# Side-chain variants of a minibinder against rice calcineurin B-like protein 5

The target was calcineurin B-like protein 5 from Oryza sativa subsp. japonica, a member of a family of plant calcium sensors. The modelled site combined a largely hydrophobic helical surface with neighbouring loops that carried both charged and nonpolar side chains. The binder was a helical minibinder of 91 residues.

Target sequence: MMGCLPTKQVGRSTHSLNPREAVALAAETSFTVNEVEALYDLFRKLSNSIIKDGLIHKEEFHLALFRNKKTNLFVDRVFDLFDQKGNGVIEFDEFVRSLSVFHPDAPEEQKAGFAFKLYDLRQTGFIERHELKEMVLALLDESDLNITSDAVEMIVDRTFDQADTKGDERIDQEEWNEFVKNNPYVLRNMTLPYLKDLTMVFPSFVIHSEVSEADMVA

Starting binder sequence: PSEEERRKERQREQLIRFIRDRMREILQALEEWADELSDEQREFLEELYGQFERLLEIVKAGKEDIYDLIDEGRKLSKRLLIFYYFYAASQ

Co-folded model of the target and the binder:
């Protein structure tokens, strides 16, 4: 592993991140320039974990998220949502823009949209009842929570019937947005209040935004 | 301390804050929804609070692998998300 610390400075930047790119990304997101630089350090760790081409491949992304091998249909979906260009890899700009949805200042519409696309597993433009059930089952499995099959069906049926106001047995984007508007707490997982909370998503992430103590003493 | 030790200490501090934030969130729900929660829902939140509280003590003790503790925190956080859907379904 190339554990190069960004705090090692000798009169000029040793980072490969273009300062103009960092400013541009900060300007179009709610991240500061320093936060974008911290995200670049994370991006370099992820993009060099298996394949050293400066891009995050699906396997690198999955390893970063689920070092304990727990995978499900939503893992692939999260990668696809980060891969905005659809070219099979996550580039740094896509990484930053996708993470910006989780910023506290990001519009609730963006968070609702991200969640909708995540749960629309088959990318039909609708969340179907079985997809909502898949989401509940994935959460139960990931949380080691044991609930009866009847309780699962009840949660799924009541949630789905609340959201499906048109009664066509599928939830479109407008219906989802209205459901979330009435129950905003279901989007709590779409907000990471502090950049340091990325440690809970990518455990290898640690902010090294300060100059080293040795450099500060000098 | 080695760089690895400093990194693990920062991860520990971040996890502690994460846990405390989730515990505060649960207390707020218990207070704000006091008249709307069923006995079952209230017991679920109270039990989950205790689980976070126990995890917090284990994290503070510093004897366990930090990555395993982060995984536990993620697991408990997902239980809270399931609760939110349970609550929404009851409304």
């Amino acid at each position: 592993m190339m554990g190069c610390l960004p705090t090692k400075q000798v009169g000029r930047s040793t980072h490969s991140l273009n300062p103009r790119e960092a400013v541009a990304l900060a300007a179009e997101t709610s991240f500061t320039v320093n936060e974008v630089e911290a995200l670049y350090d994370l991006f370099r760790k992820l993009s060099n974990s298996i394949i050293k081409d400066g891009l995050i491949h699906k396997e690198e992304f999955h390893l970063a998220l689920f070092r304990n091998k727990k995978t499900n249909l939503f893992v692939d979906r999260v990668f696809d949502l980060f891969d905005q260009k659809g070219n099979g890899v996550i580039e740094f700009d896509e990484f930053v823009r996708s993470l910006s949805v989780f910023h506290p200042d990001a519009p609730e519409e963006q968070k609702a949209g991200f969640a909708f696309k995540l749960y629309d597993l088959r990318q039909t433009g609708f969340i179907e009842r079985h997809e909502l059930k898949e989401m509940v089952l994935a959460l139960l499995d990931e949380s080691d929570l044991n609930i009866t099959s009847d309780a699962v069906e009840m949660i799924v049926d009541r949630t789905f019937d609340q959201a499906d106001t048109k009664g066509d047995e599928r939830i479109d984007q407008e219906e989802w947005n209205e459901f979330v508007k009435n129950n905003p707490y279901v989007l709590r997982n779409m907000t990471l209040p502090y950049l340091k909370d990325l440690t809970m998503v990518f455990p290898s992430f640690v902010i090294h935004s300060e100059v080293s103590e040795a450099d500060m003493v000098a | 301390p080695s760089e690895e030790e400093r990194r693990k200490e920062r991860q520990r501090e971040q996890l502690i804050r994460f846990i405390r934030d989730r515990m505060r969130e649960i207390l707020q729900a218990l207070e704000e929804w006091a008249d709307e929660l069923s006995d079952e829902q209230r017991e679920f939140l109270e039990e989950l609070y205790g689980q976070f509280e126990r995890l917090l003590e284990i994290v503070k003790a510093g004897k366990e692998d930090i990555y395993d503790l982060i995984d536990e925190g993620r697991k408990l956080s997902k239980r809270l998300l399931i609760f939110y859907y349970f609550y929404a379904a009851s409304q």

All structures and changes in binding were predicted by computation, and none was measured at the bench. Each mutant was compared with the parent sequence, meaning the best design up to that point.

1. With D21W, binding to the target was predicted to be comparable to that of the parent sequence. Binder Asp21, in helix 1, had no persistent contact with the target, whereas tryptophan lay against target Pro193 and Met216. Elsewhere, binder Arg17 came close to the like-charged target Lys196, and the salt bridge from binder Asp68 to target Arg67 was lost. Gains and losses may have cancelled, and the edit was not kept.

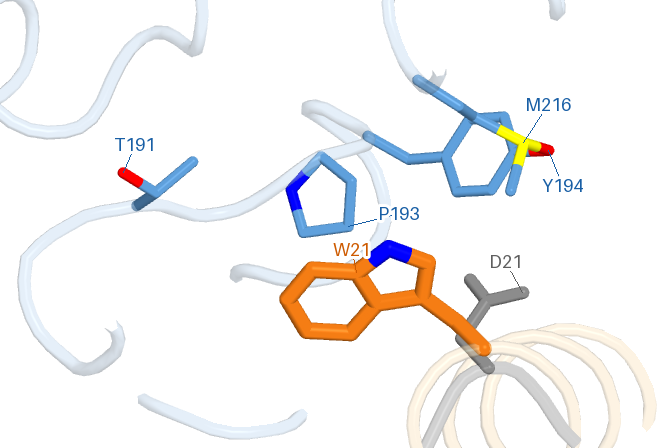
D21W is shown near target Pro193 and Met216, with the old side chain in gray, the new one in orange and target residues in blue. Only one of the repeated predictions is pictured each time, with dashes for its possible hydrogen bonds; the text counts only contacts that most of the models share.

2. V59A/I82V was evaluated for its effect on binding, and the prediction was unfavorable. Binder position 59, in helix 2, made no lasting target contact as either residue. In helix 3, Val82 met the same target leucines as Ile82, namely Leu139, Leu140 and Leu145. Both edits removed nonpolar bulk, which might have loosened packing in the binder or at the interface, but their contacts did not explain the decline. The pair was discarded.

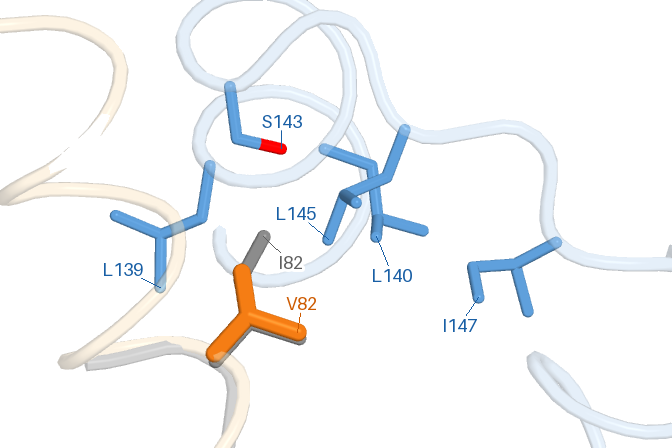
I82V is shown beside target Leu139, Leu140 and Leu145.

3. Binding was modelled for D21L/K78I/A89Y, which hurt it severely. Binder Leu21 reached target Pro193. In helix 3, isoleucine at position 78 touched target Leu139, Glu142 and Ser143 but could not replace the lysine's salt bridge to Glu142. Binder Ala89 had only grazed the target, whereas tyrosine packed and hydrogen-bonded along target Ile155 to Phe160. The binder shifted, and its Asp68 and Asp71 lost their salt bridges to target Arg67. Crowding at position 89 and the lost charge were both plausible causes, and none of the edits was retained.

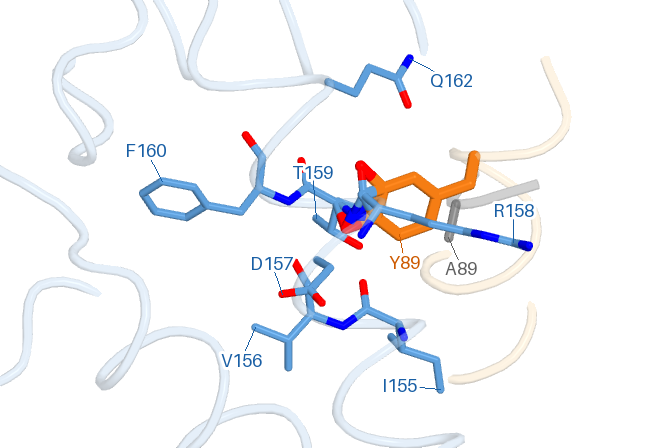
A89Y is shown with target Ile155 through Phe160 and Gln162.

4. Following R74L/R79Y/F86T, all in helix 3, predicted binding was greatly reduced. Binder Arg74 had hydrogen-bonded to the backbone of target Met200, and binder Arg79 to that of target Ser143 and Asp144. Binder Phe86 had rested on target Met154 and Ile155. The mutant could not be placed reliably on the target, so its contacts were unknown. Giving up these hydrogen bonds and the aromatic packing together may have cost too much, and the parent sequence stood.

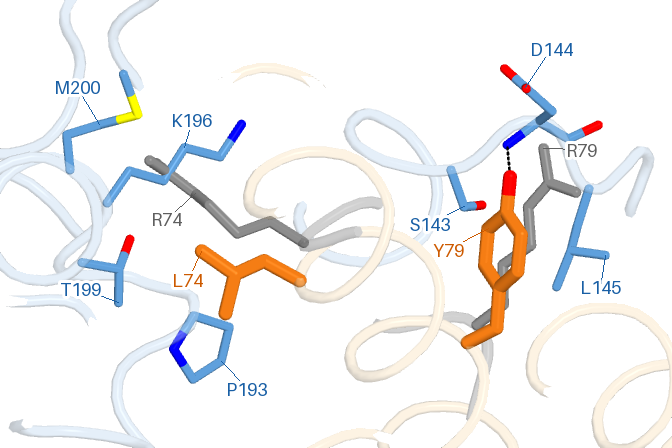
R74L and R79Y are shown with target Ser143, Asp144, Leu145 and Met200.

5. The net result of Q14E/R17I/Y85W was little change in predicted binding. In helix 1, Glu14 left target Lys196 for Leu195 and Leu198, close to the like-charged Asp197, and binder Ile17 kept only slight contact with target Tyr194. In helix 3, Tyr85 had touched target Met135 and Val186, and tryptophan also reached Leu132, Ile155, Trp176 and Phe179. However, the binder moved, and its Leu15 and Ile70 left target Met200, possibly offsetting the broader packing. The edits were not adopted.

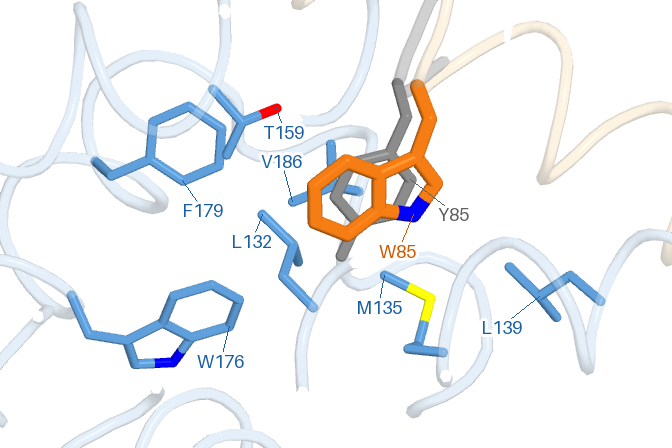
Y85W is shown among target Leu132, Met135, Trp176, Phe179 and Val186.

6. What F86W produced was tighter predicted binding. Binder Phe86, near the end of helix 3, had contacted target Met154 and Ile155, while tryptophan contacted only Ile155. The larger ring may have covered that nonpolar side chain more fully, although the contacts alone did not account for the gain. This mutant became the parent sequence.

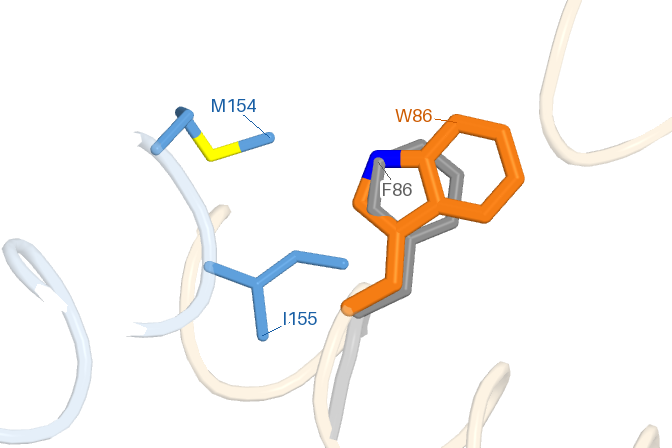
F86W is shown next to target Met154 and Ile155.

7. When R74F/Y85F was made, binding was predicted to be poorer. In this parent sequence, binder Arg74 hydrogen-bonded to the backbone of target Leu65 and lay against Met200 and Pro203. Phenylalanine, whose ring cannot make that bond, met target Thr191, Lys196 and Met200 in a shifted pose. Binder Phe85 kept the tyrosine's contacts with target Met135, Thr159 and Val186. This suggested that losing the arginine mattered, though a role for the tyrosine hydroxyl was not excluded. Both edits were dropped.

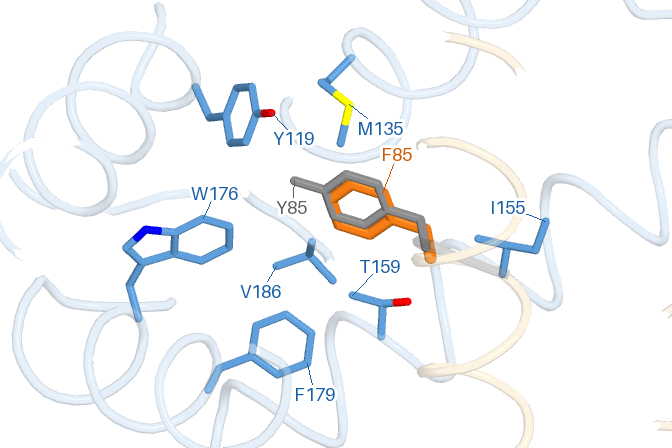
Y85F is shown with target Met135, Thr159 and Val186.

8. I82V was evaluated alone, and its predicted effect on binding was neutral. Valine again preserved the contacts with target Leu139, Leu140 and Leu145, so this patch appeared to accept either branched side chain. The decline in mutant 2 may therefore have come from V59A or from the combination, although the parent sequences differed. Binder Ile82 was retained.

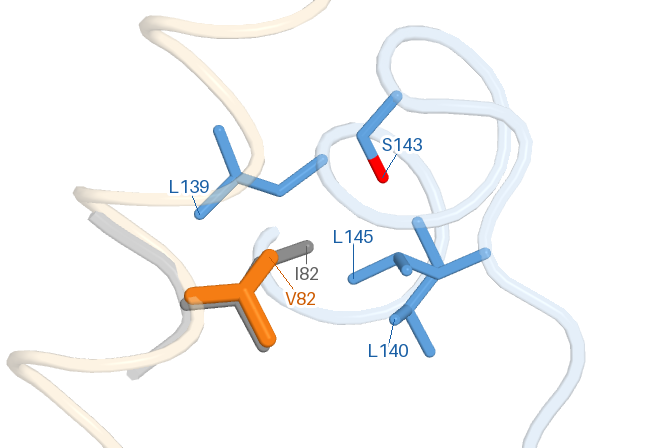
I82V is shown with target Leu139, Leu140, Ser143 and Leu145.

9. Binding was computed for R7V/E13Q/R22N, which helped it slightly. All three edits lay in helix 1. Binder Val7 gave up the arginine's contact with target Val206, and position 13 had no regular partner before or after. Binder Asn22 formed a hydrogen bond to target Arg188, which also gained contacts with binder Ser77 and Leu80 while losing a hydrogen bond to binder Tyr84. Replacing the unengaged binder Arg22 with a neutral amide may have made this region more hospitable to a positive charge, but no edit was tested alone. All three were carried forward.

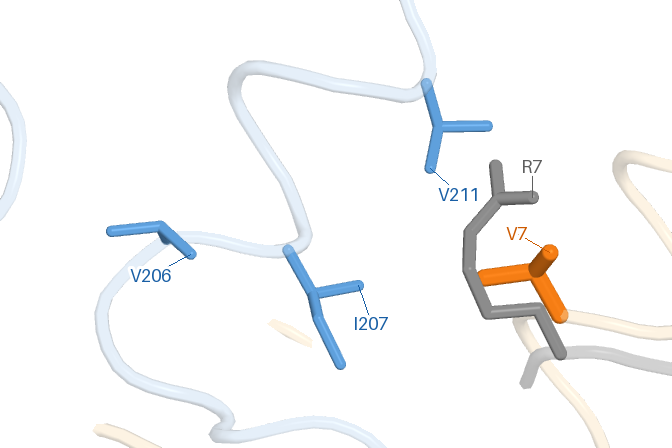
R7V is shown near target Val206, Ile207 and Val211.

10. Following R10A, predicted binding was essentially unaltered. Binder Arg10, in helix 1, had no stable target partner, and alanine only brushed target Val206 and Ile207. The arginine seemed to contribute little, and the parent sequence was unchanged.

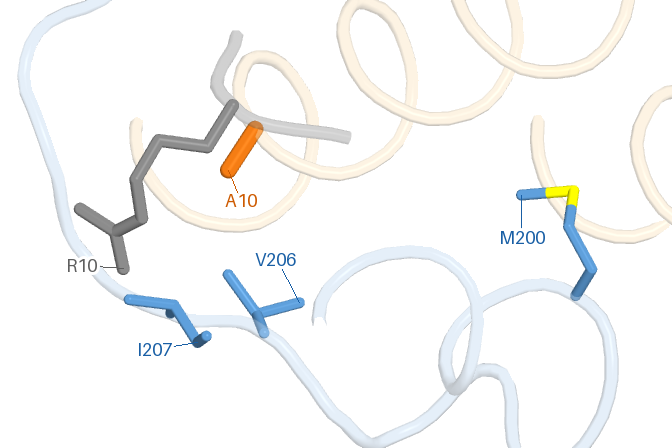
R10A is shown with target Met200, Val206 and Ile207.

11. On balance, K75N left predicted binding unaffected. Binder Lys75, in helix 3, had lain against target Ser143 and Asp144 and formed a salt bridge with the latter. Asparagine kept the Ser143 contact and hydrogen-bonded to target Asp144 and Lys69. These bonds probably compensated for the lost charge pair. The edit was not taken forward.

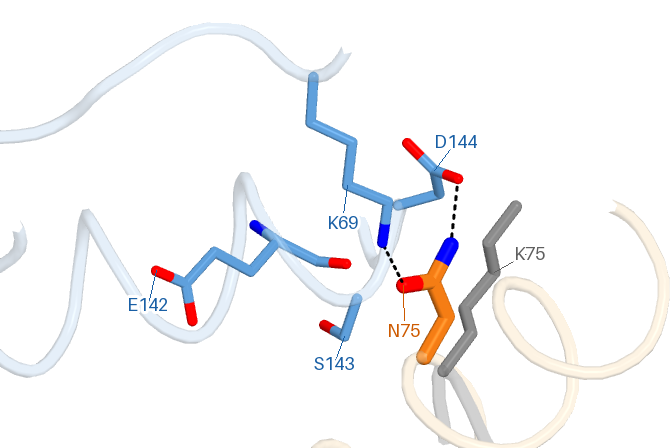
K75N is shown beside target Lys69, Ser143 and Asp144.

12. What Q14F produced was much the same predicted binding. Binder Gln14 only skimmed target Ile207 in this parent sequence, whereas phenylalanine settled against target Lys196. A ring on a flexible lysine may have buried too little nonpolar surface to matter, and glutamine was kept.

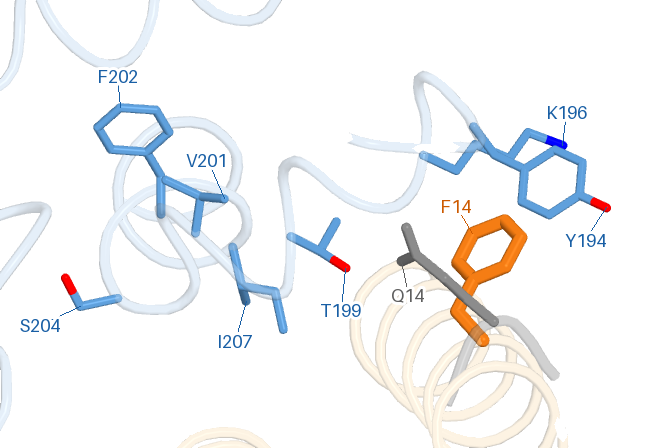
Q14F is shown with target Tyr194, Lys196, Thr199 and Ile207.

13. With Q11M/A88I, binding was expected to be slightly better. Binder Gln11, in helix 1, had lacked a consistent contact, and methionine reached target Val206. In helix 3, Ile88 kept the alanine's backbone hydrogen bond to target Gln162 and its contacts with Asn183 and Tyr185, and added Phe179. Binder Tyr85 also gained target Phe179, and binder Ala89 gained target Ile155. Each edit set a nonpolar side chain against a nonpolar partner, so either could have contributed. Both entered the parent sequence.

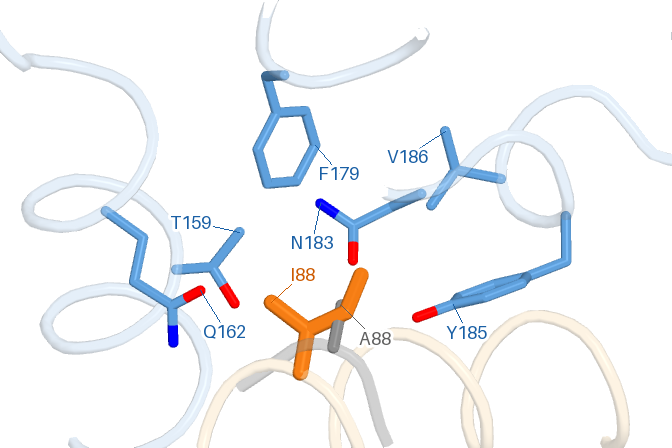
A88I is shown among target Gln162, Phe179, Asn183 and Tyr185.

14. E25Y/Y85N was evaluated for its effect on binding, and the prediction was strongly unfavorable. In helix 1, binder Tyr25 traded the glutamate's salt bridge to target Arg188 for packing against Arg188, Leu192 and Pro193. Binder Tyr85 had sat among target Met135, Thr159, Phe179 and Val186, a pocket that the short, polar asparagine scarcely reached. The pose shifted, and binder Asn22 lost its hydrogen bond to target Arg188. The vacated pocket, the broken salt bridge or both were probably responsible, and the pair was rejected.

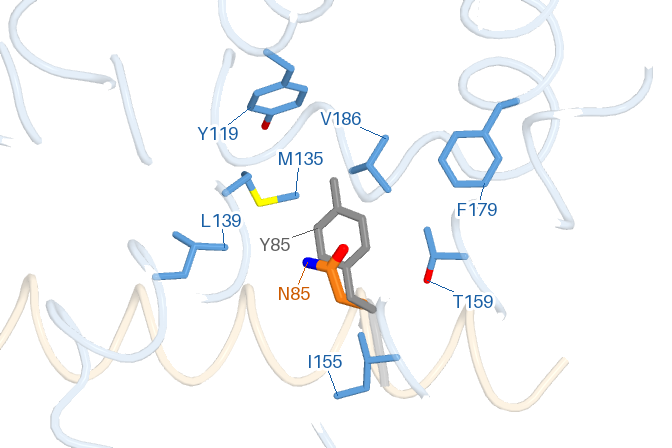
Y85N is shown with target Met135, Thr159, Phe179 and Val186.

15. Binding was modelled for D71Q/A89Y, which hurt it greatly. Binder Asp71, in helix 3, had formed salt bridges with target Arg67 and Lys69. Glutamine lost these, though it touched Arg67 and hydrogen-bonded to the backbone of target Leu65. Binder Tyr89 lay on target Met154, Ile155 and Arg158 but lacked the alanine's backbone hydrogen bond to Arg158. As in mutant 3, the binder was displaced, which suggested too little room for tyrosine, although both mutants also removed a salt bridge. Neither edit was kept.

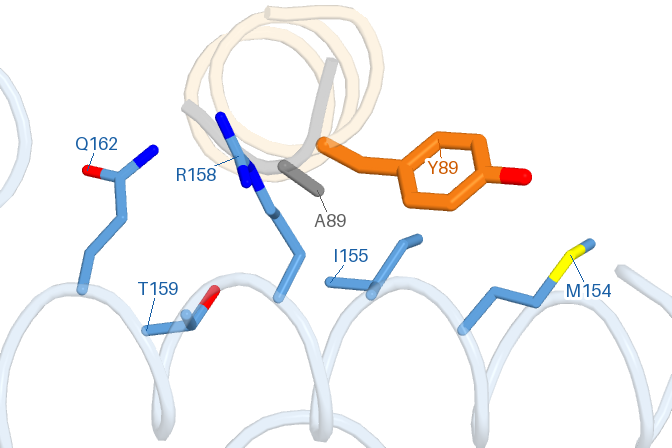
A89Y is shown against target Met154, Ile155 and Arg158.

16. Following K75Y, predicted binding was reduced. Tyrosine replaced the lysine's salt bridge with hydrogen bonds to target Asp144 and the Ser143 backbone, and also touched Glu142. Farther away, binder Met11, Tyr85 and Trp86 lost contact with target Val206, Phe179 and Ile155, respectively. Because neutral asparagine had been tolerated here, the ring's bulk was a likelier cause than the missing charge. Lysine was retained.

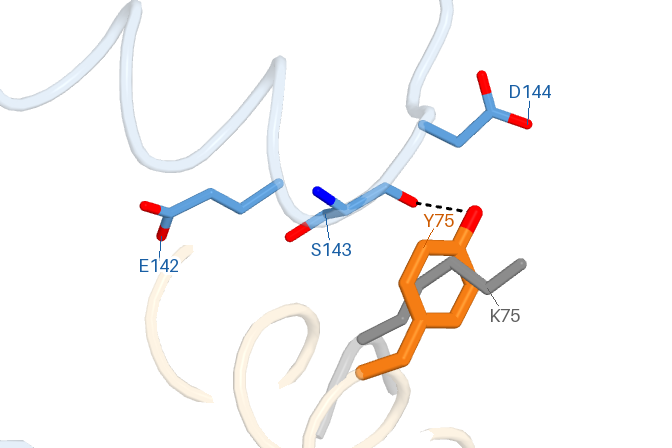
K75Y is shown next to target Glu142, Ser143 and Asp144.

17. The net result of F44L was about the same predicted binding. Binder Phe44, in helix 2, had rested on target Leu145, a contact that leucine did not maintain. The binder shifted, its Met11 and Ile70 losing contacts while its Glu3 gained a salt bridge to target Lys8. These changes may have balanced, and the edit was not adopted.

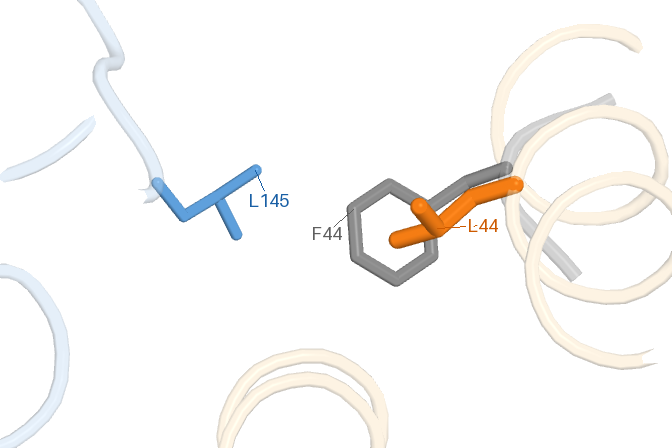
F44L is shown with target Leu145.

The best design overall was mutant 13, which carried R7V/Q11M/E13Q/R22N/F86W/A88I relative to the start. Its predicted binding was far better than that of the starting sequence, and its interface was modelled with confidence.

Final binder sequence: PSEEERVKERMRQQLIRFIRDNMREILQALEEWADELSDEQREFLEELYGQFERLLEIVKAGKEDIYDLIDEGRKLSKRLLIFYYWYIASQ

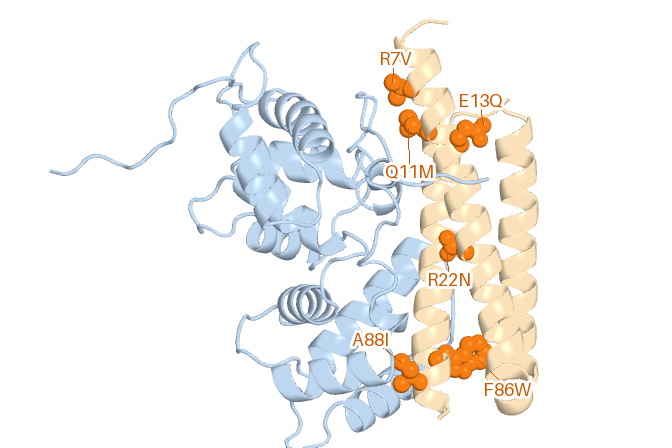
The whole final complex is shown with the target in pale blue, the binder in pale orange and the side chains that differ from the start as orange spheres.

The predictions favored a binder whose helix 3 carried most of the interface through a nonpolar face. Binder Leu81 and a branched residue at position 82, isoleucine or valine, covered the patch around target Leu139. A large aromatic at position 85, tyrosine or tryptophan, suited the pocket lined by target Met135, Phe179 and Val186. Tryptophan at position 86, against target Ile155, was the only individually established gain. Isoleucine at 88 and methionine at 11 were slightly favored as a pair, and binder Leu15, Phe18 and Ile70 gathered around target Met200.

Around this core, the predictions favored complementary polar groups. Binder Asp71 faced target Arg67 and Lys69, binder Lys78 faced target Glu142, and binder Arg74 and Arg79 hydrogen-bonded to the target backbone. Binder Asn22 and Glu25 met target Arg188, and either lysine or asparagine at position 75 suited target Asp144. The predictions disfavored tyrosine at binder position 75. On the less direct evidence of combined edits, they also argued against a bulky residue at 89, a small polar residue at 85, alanine at 59, and removal of the charged side chains at 25, 71, 74, 78 and 79.